# Mutations in a minibinder against an RpiR family transcriptional regulator

The target is an RpiR family transcriptional regulator from Dielma fastidiosa.

Target sequence: MNPLELIQHNFDSFTKTEEIIAAYVLNDPKDFARAPIETTVEACGTSKAAMIRFAKKLGYNGYAELKYELSRFLIRSSYTNPEDKTEPDQTIQSITNYYCQAIHQINETVTIEQVRTMAKQICHARRVKILAINRTSLAAQQLQMRMLKIGIDSDSINDTVMMNDAINMMNEKDYCLIFTIKDNGKHYQERIANLNDNGCPIGLVTMAALPFASQCRDVINLPPVSKGYAKFIDEQAIYFVFVEILLSELAKIAELDQMALKNS

Starting binder sequence: SAFEEEVESKFKNFPDLLRALQRQKEVNNMKYLLLVLKNIYSELYFMVPDRPELAELKRQVDESAVDVEAAAAQ

The predicted pose of the binder on its target:
């Protein structure tokens, strides 16, 4: 049995703590497989010892074997049928078709008005902080670097301690942009509450129905690429496409500001 | 197929996670389980939007959201 089937099979025997661990894995198996144990321990409110016991309850020798076997299952399930022994799957076409479909769906989930509203907030803010953890931080860093080229200063922050320090400095003159697919690590609910206490407007770019999204001024929902755990395909390319869409609107606003600056 | 197996797995996981939410006493864990249930529903809606079981899942998510809100107000 694959690790997700083992979770299913053992679910009735789980303690309340093990149910939370199981929920964390089931919510985003790809993120769990890639995340360091410390992230999972913190998100689940548990210990490394409990994570090891959870893996052993599933029949593994420890936590590392659980993650390895889950990663193997997700990769195998993404590219081939498990029982296909005749021809290699058309991996290139399969992967490109999933991305093309998801990129096209951006037209269904994102409006130009949402992009323009977010772009205006960014351009008119005193300071822009872009919060993103793990691999979403790559798209956040790209946005920060490209914004600098068009004259807009920002910081991308991928360290949770530094996020707290930055949040404490932000107020109604600033803008906080958050990139998170599902927030499986539970990084943003309290941080969003703190930003709101400071009066800082918040933009959220997500692929999930997050309960705290209603506390954000601007919410953009991006379409997922994969159909859950059976497709080990990364969502990050969709964030890079969104970055290009946002930069298009930012560049228009920056051009107008640049015209105003030429009397200096 | 791998797609159909994933759909079946998500439908099967939902009642287990719902029961986990109903057993949970700690409000932050209740909120997390609710988030996971909402995500499973959302993923199933994108994968199989015409499946009639989705209406019941939506109702259960909405009921669970009310219960979590009531617990948080304590």
């Amino acid at each position: 049995m694959n690790p997700l089937e083992l979770i299913q099979h053992n679910f009735d025997s789980f303690t309340k703590t093990e149910e939370i661990i199981a929920a964390y894995v089931l919510n985003d198996p790809k993120d769990f497989a890639r995340a360091p144990i410390e992230t999972t321990v913190e998100a689940c409110g548990t210990s490394k010892a409990a994570m090891i016991r959870f893996a052993k309850k599933l029949g593994y020798n420890g936590y590392a074997e659980l993650k390895y076997e889950l990663s193997r299952f997700l990769i195998r399930s993404s590219y081939t049928n498990p029982e296909d022994k005749t021809e290699p799957d058309q991996t290139i076409q399969s992967i490109t078709n999933y991305y093309c479909q998801a990129i096209h769906q951006i037209n269904e989930t994102v409006t130009i008005e949402q992009v323009r509203t977010m772009a205006k907030q960014i351009c008119h803010a005193r300071r822009v902080k872009i919060l993103a953890i793990n691999r979403t931080s790559l798209a956040a860093q790209q946005l920060q670097m490209r914004m600098l080229k068009i004259g807009i200063d920002s910081d991308s922050i991928n360290d949770t301690v530094m996020m707290n320090d930055a949040i404490n400095m932000m107020n109604e003159k600033d803008y906080c942009l958050i990139f998170t697919i599902k927030d499986n690590g539970k990084h943003y609910q309290e941080r969003i509450a703190n930003l709101n206490d400071n009066g800082c407007p918040i933009g959220l770019v997500t692929m999930a129905a997050l309960p705290f999204a209603s506390q954000c001024r601007d919410v953009i929902n991006l379409p997922p690429v994969s159909k859950g755990y059976a497709k080990f395909i990364d969502e990050q390319a969709i964030y890079f496409v969104f970055v290009e869409i946002l930069l298009s609107e930012l560049a228009k606003i920056a051009e107008l500001d640049q015209m105003a600056l030429k009397n200096s | 197929s791998a797609f159909e197996e994933e759909v079946e797995s998500k439908f099967k996981n939902f009642p287990d996670l719902l029961r986990a939410l109903q057993r949970q006493k700690e409000v932050n864990n209740m909120k997390y389980l609710l988030l996971v249930l909402k995500n499973i529903y959302s993923e199933l809606y994108f994968m199989v939007p015409d499946r009639p079981e989705l209406a019941e899942l939506k109702r259960q998510v909405d009921e669970s959201a009310v219960d979590v809100e009531a617990a948080a107000a304590q």

All structures and outcomes described here are computed predictions, and none has been verified by measurement.

## Helix 2 and the adjoining loop

By the model's reckoning, the N39L candidate is a far weaker binder than the starting design. N39, on helix 2 of the binder, forms a hydrogen bond with target N27, whereas the leucine variant cannot be placed reliably on the target. Leucine is similar in size but has no amide, so the lost polar pairing is a plausible cause. The starting design remains the incumbent.

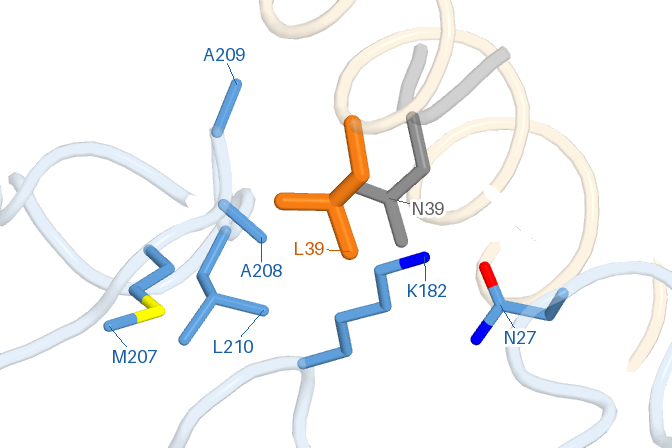
N39L overlaid on the incumbent's pose near target N27, K182 and A208, with the old side chain gray, the new one orange and target residues blue. The close-ups each come from a single predicted structure, whose polar contacts are dashed; some don't hold up in repeat predictions, and the text doesn't count them.

Consider P49K, which is predicted to improve binding. The binder's loop proline has no persistent partner, while the lysine forms a salt bridge with target E108. The pose shifts, and binder R23 stops resting against target K16. The new charge pair probably outweighs that loss, although removing proline may also free the loop. P49K is carried forward in the new incumbent.

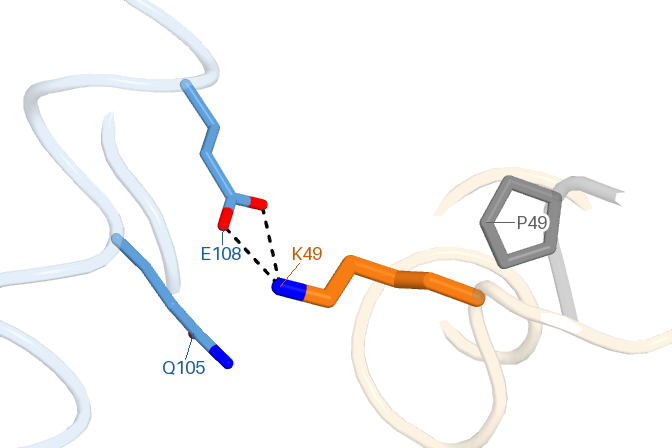
P49K with target Q105 and E108.

## Along helix 1

If the binder undergoes E6V, its complex with the target is expected to form far less readily. In the incumbent, binder E6 lies against target F73 and hydrogen-bonds to target S77. With valine, no dependable binding arrangement emerges. Valine cannot make that hydrogen bond, and its β-branched side chain is poorly suited to a helix; either could contribute. The mutation is dropped.

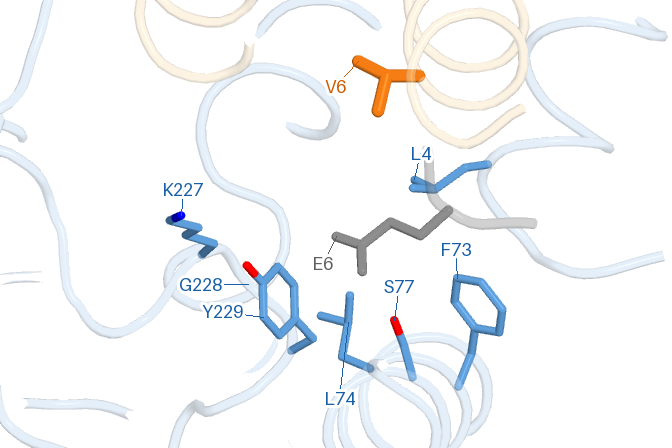
E6V overlaid on the incumbent's pose near target F73, S77 and Y229.

The model rates the N13I candidate a much weaker binder than the incumbent. Binder N13 hydrogen-bonds to the backbone of target L4 and Q8 and sits against target Q8 and L26. In a shifted pose, isoleucine still touches Q8 and L26 and adds target F11, but the hydrogen bonds are gone. Extra nonpolar contact apparently cannot replace this polar anchor, and N13 is retained.

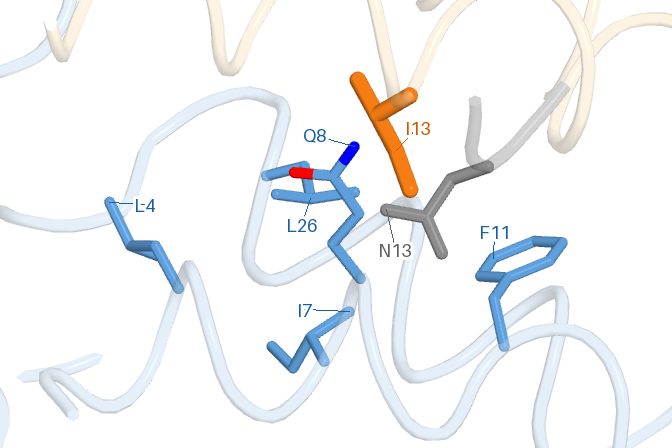
N13I with target L4, Q8, F11 and L26.

Take D16W, which is predicted to worsen binding sharply. Binder D16 touches the ring of target F11 and lies close to target D12, another negative charge. Tryptophan removes that potential repulsion, yet the model finds no convincing placement for the candidate. The large, rigid indole may be more than this site can accommodate. The incumbent stands.

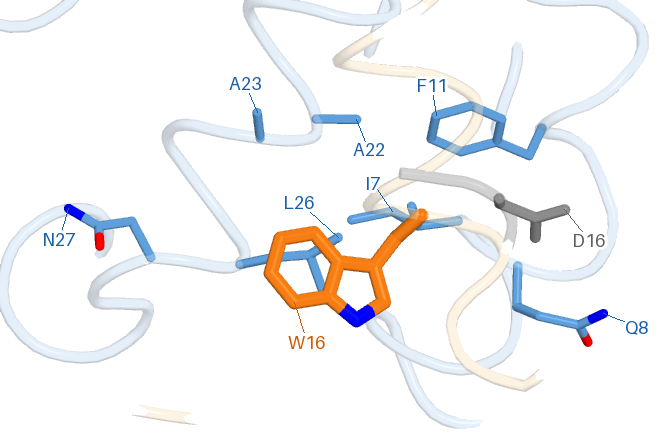
D16W overlaid on the incumbent's pose near target Q8, F11 and L26.

With E5L in the binder, the complex is expected to form about as readily as before. The original glutamate hydrogen-bonds to target N2 and touches target F73, but also sits near the like charge of the target's own E5. Leucine keeps no lasting contact. As the pose shifts, binder N28 meets target S214, and binder Y32 trades target A23 for A209 and L210. Gains and losses seem to cancel, and the mutation is not kept.

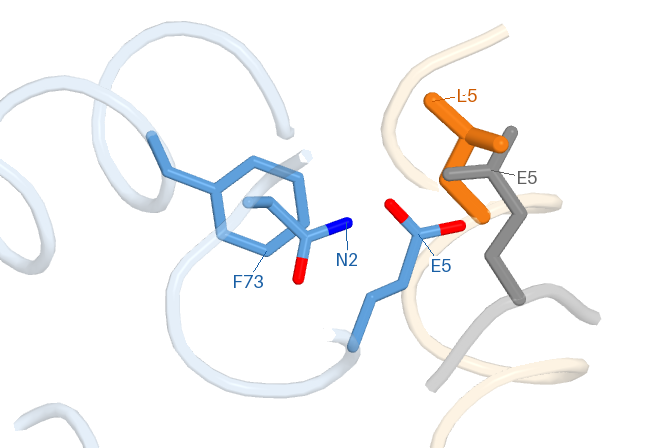
Binder mutation E5L with target N2, E5 and F73.

As modelled, the K10E candidate binds more weakly than the incumbent. Binder K10 only grazes target L4. After the charge reversal the binder adopts a different pose, in which the glutamate lies against target G62 and Y63 and hydrogen-bonds to the backbone of target Y63 and A64. The residue itself is better engaged, but the new arrangement appears less favorable overall. K10 stays.

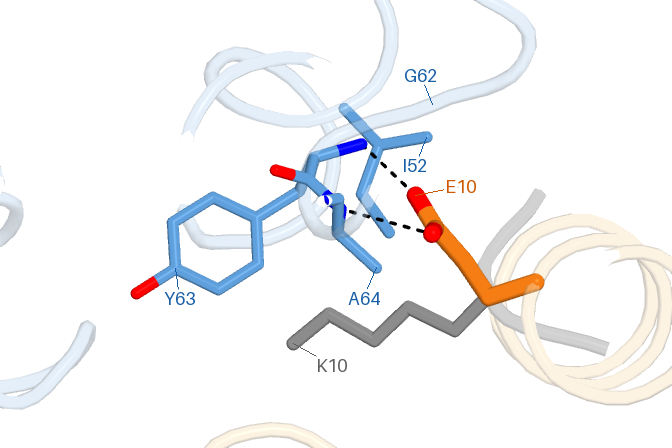
K10E with target G62, Y63 and A64, the old binder overlaid on the new pose.

Consider E6I, which greatly worsens predicted binding. The contacts of binder E6 with target F73 and S77 give way to a complex with no well-defined pose. Isoleucine is larger than valine but likewise nonpolar and β-branched, which suggests that one of these shared properties is the difficulty. The glutamate is retained.

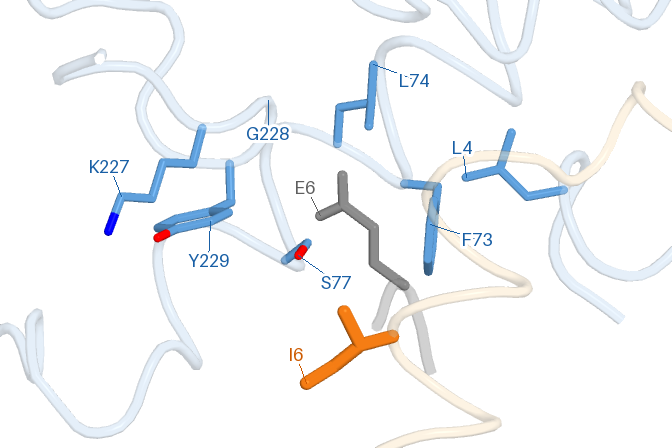
E6I overlaid on the incumbent's pose near target F73, S77 and Y229.

If the binder acquires D16L, the complex is predicted to form more readily. Leucine keeps the aspartate's contact with target F11, adds one with target Q8 and removes the negative charge beside target D12. The pose shifts, and Q8 gains hydrogen bonds from binder N13 and the backbone of binder S9. Taken with D16W, this suggests a site that suits a nonpolar side chain of moderate size. The incumbent becomes D16L/P49K.

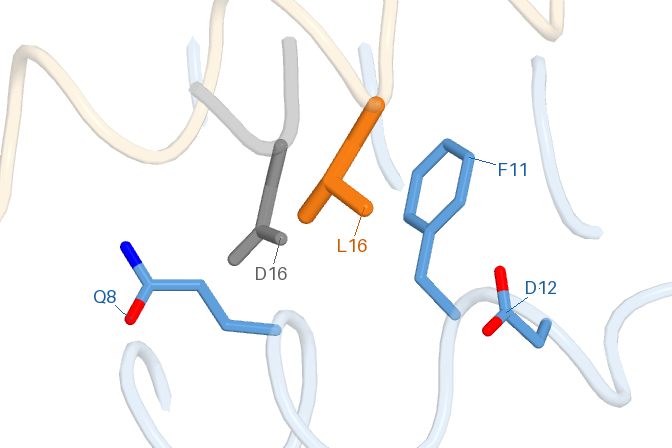
D16L with target Q8, F11 and D12, the old binder overlaid on the new pose.

## Helix 2 and the middle of helix 1

By the model's reckoning, the S42W candidate is about as good a binder as the incumbent. Binder S42, on helix 2, makes only glancing contact with target P224, while tryptophan reaches target E108. There seems to be room for a large ring, but laying it against a charged side chain brings no evident benefit. The mutation is not adopted.

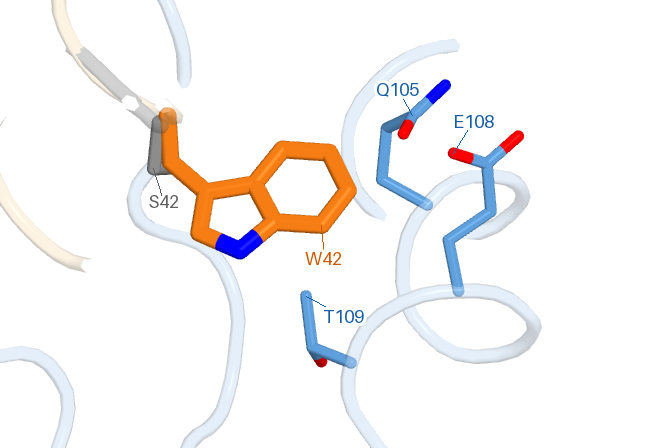
S42W with target Q105, E108 and T109, the old binder overlaid on the new pose.

Take Y41L, which is computed to weaken binding. Neither tyrosine nor leucine at this helix 2 position holds a consistent contact with the target, although the pose shifts. The contacts do not explain the result; the tyrosine may help to organize the binder's own helices. Y41 is retained.

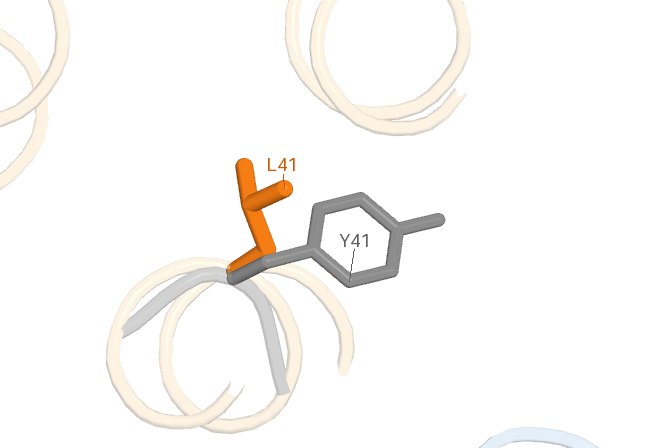
Y41L, the old binder overlaid on the new pose, with no target residue close enough to draw.

When the binder carries L35P, its complex is expected to form far less readily. Binder L35 has no regular partner, whereas the proline touches target P211. In the shifted pose, binder F3 gains contact with target S226, and binder Q24 with target K16 and E19. However, binder N29 leaves target I20, and binder Y32 leaves target A23 and Y24. Proline lacks the backbone hydrogen that a helix needs and probably distorts helix 2. The incumbent is unchanged.

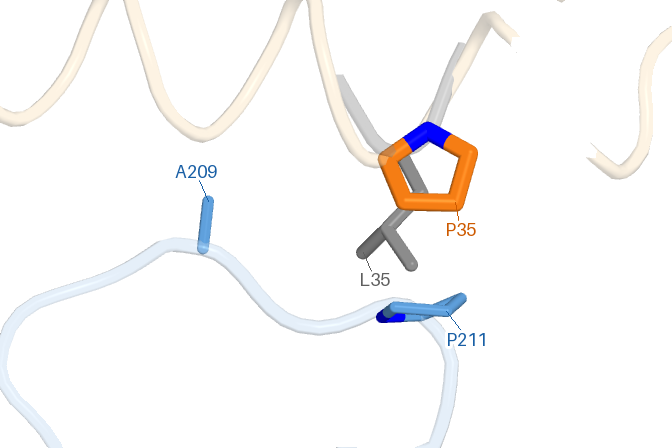
L35P with target A209 and P211, the old binder overlaid on the new pose.

The model puts the S42V candidate roughly level with the incumbent. With a shift in pose, valine settles against target P224, which the serine only brushes. Since neither valine nor tryptophan makes an appreciable difference, binder position 42 looks like a tolerant site at the rim of the interface. Serine stays.

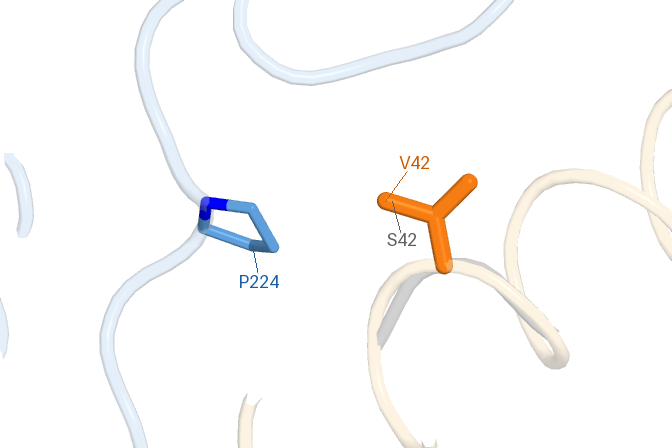
S42V with target P224, the old binder overlaid on the new pose.

Consider L17W, which is predicted to impair binding severely. Binder L17, on helix 1, nestles against target F11 and A23, while the tryptophan candidate has no trustworthy placement. Both side chains are hydrophobic, so size and shape are the likely problem: an indole here could hold the helix away from the target. L17 is retained.

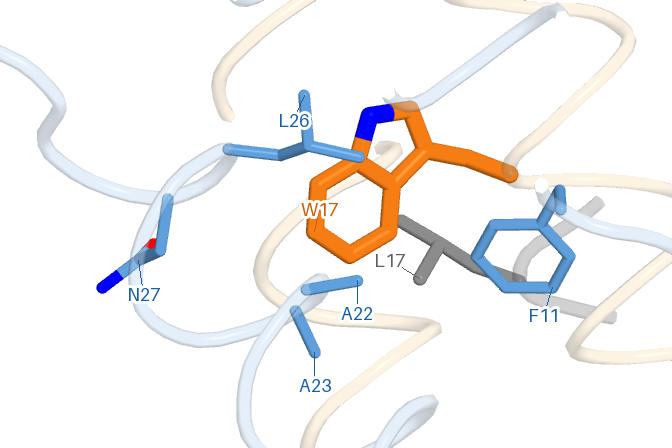
L17W overlaid on the incumbent's pose near target F11, A23 and L26.

## Helix 3 and the start of helix 1

If the binder undergoes E69Y, the complex is predicted to form much less readily. Binder E69, on helix 3, has no sustained contact with the target, yet with tyrosine the model cannot settle on a pose. No lost contact of the glutamate accounts for this, and the effect may be indirect. The mutation is discarded.

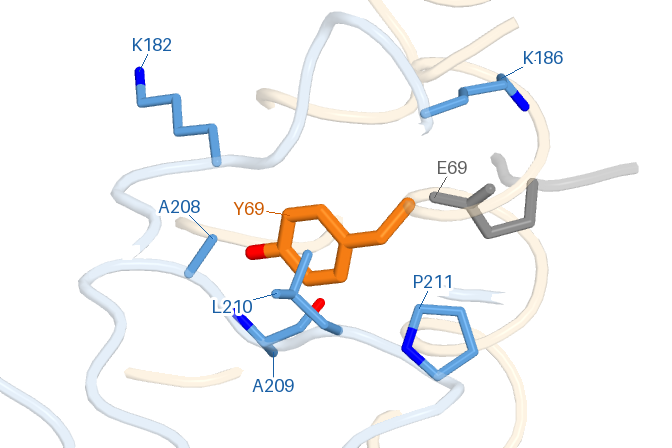
E69Y overlaid on the incumbent's pose near target K182, K186 and L210.

As modelled, the E69L candidate binds about as well as the incumbent. Leucine, like glutamate, does not engage the target steadily. Elsewhere, binder Y32 gains a hydrogen bond to target N184, and binder N39 and M47 meet target A208 and S226, respectively, without net benefit. The charge at position 69 thus seems dispensable, pointing to something particular to tyrosine in the previous candidate. E69 stays.

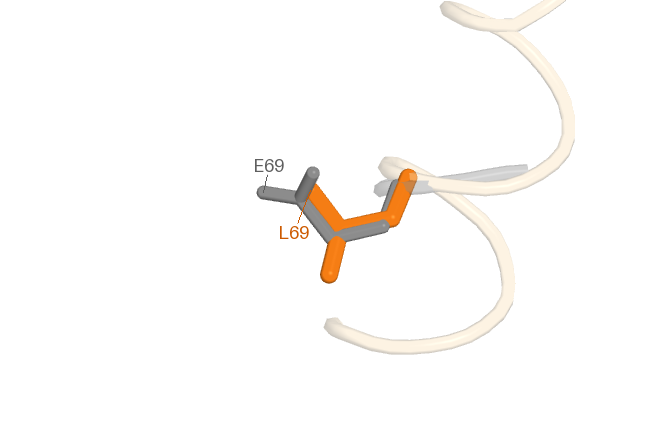
E69L, the old binder overlaid on the new pose, with no target residue close enough to draw.

Take Q60L, which improves predicted binding. Neither side chain at this helix 3 position has a stable partner on the target. The pose shifts, binder S9 gains a hydrogen bond to target Q8, and binder V36 loses touch with target A23. Leucine favors helices and might steady the binder's fold, but the contacts alone do not establish a cause. Q60L joins D16L/P49K in the incumbent.

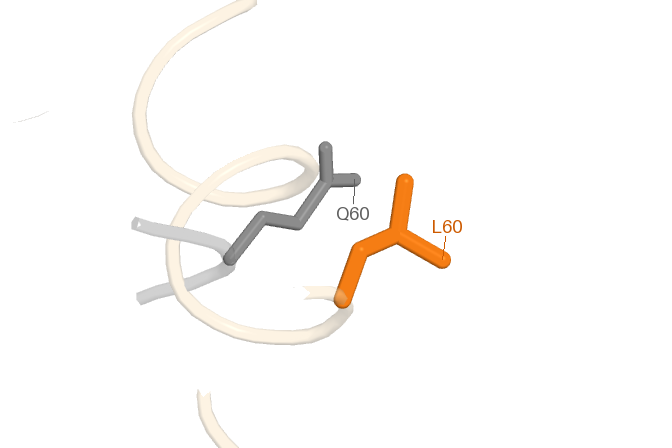
Q60L, with no target residue close enough to draw.

With E6R in the binder, the complex is expected to form about as readily as the incumbent's. Binder E6 by now only skims target Y229. Arginine instead lies against target Y79, and binder N28 gains contact with target S214. Position 6 may accept a long, polar, helix-compatible side chain of either charge, although valine and isoleucine are judged against an earlier incumbent with different contacts. The mutation is not carried forward.

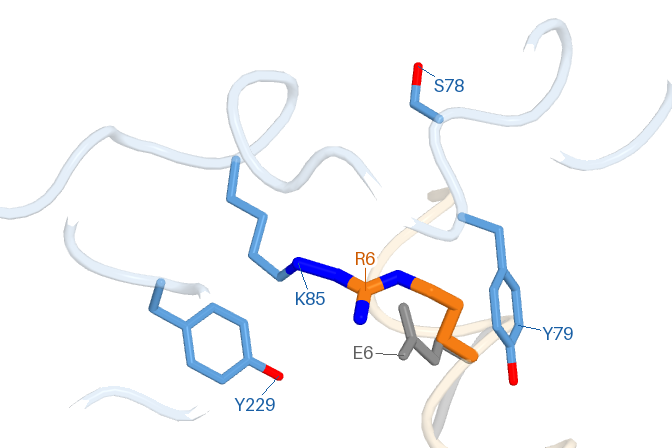
E6R with target Y79 and Y229, the old binder overlaid on the new pose.

## The interface as a whole

The best design overall is D16L/P49K/Q60L, which has a confidently modelled interface and is predicted to bind far better than the starting design.

Final binder sequence: SAFEEEVESKFKNFPLLLRALQRQKEVNNMKYLLLVLKNIYSELYFMVKDRPELAELKRLVDESAVDVEAAAAQ

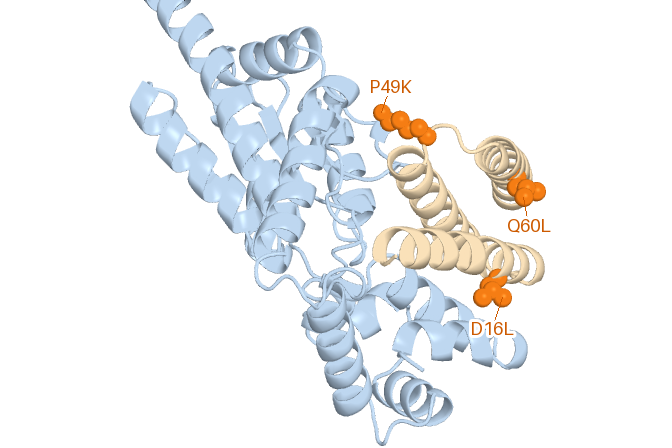
The final complex, with the target pale blue, the binder pale orange and the side chains of D16L/P49K/Q60L as orange spheres.

The predictions favor a binder that covers target F11 and its surroundings with nonpolar side chains of modest size, here L16, L17 and A20 on helix 1. Polar partners border this patch: binder S9 and N13 hydrogen-bond to target Q8, and binder R19 and R23 form salt bridges with target D12 and E19, respectively. On helix 2, binder N29 and L33 cover target I20, the ring of binder Y32 lies against target A23 and Y24, and binder V36 and N39 meet target N27, with N39 supplying a hydrogen bond. Binder F3 and M47 add nonpolar contact with target Y229.

Outside this core, the predictions favor leucine at binder position 60 and lysine at 49, although the lysine's salt bridge to target E108 is not among the final contacts. They also favor keeping binder K10 and Y41. They argue against replacing the amides at binder positions 13 and 39 with aliphatic groups, and against tryptophan at 16 or 17, β-branched nonpolar residues at 6, proline at 35 and tyrosine at 69.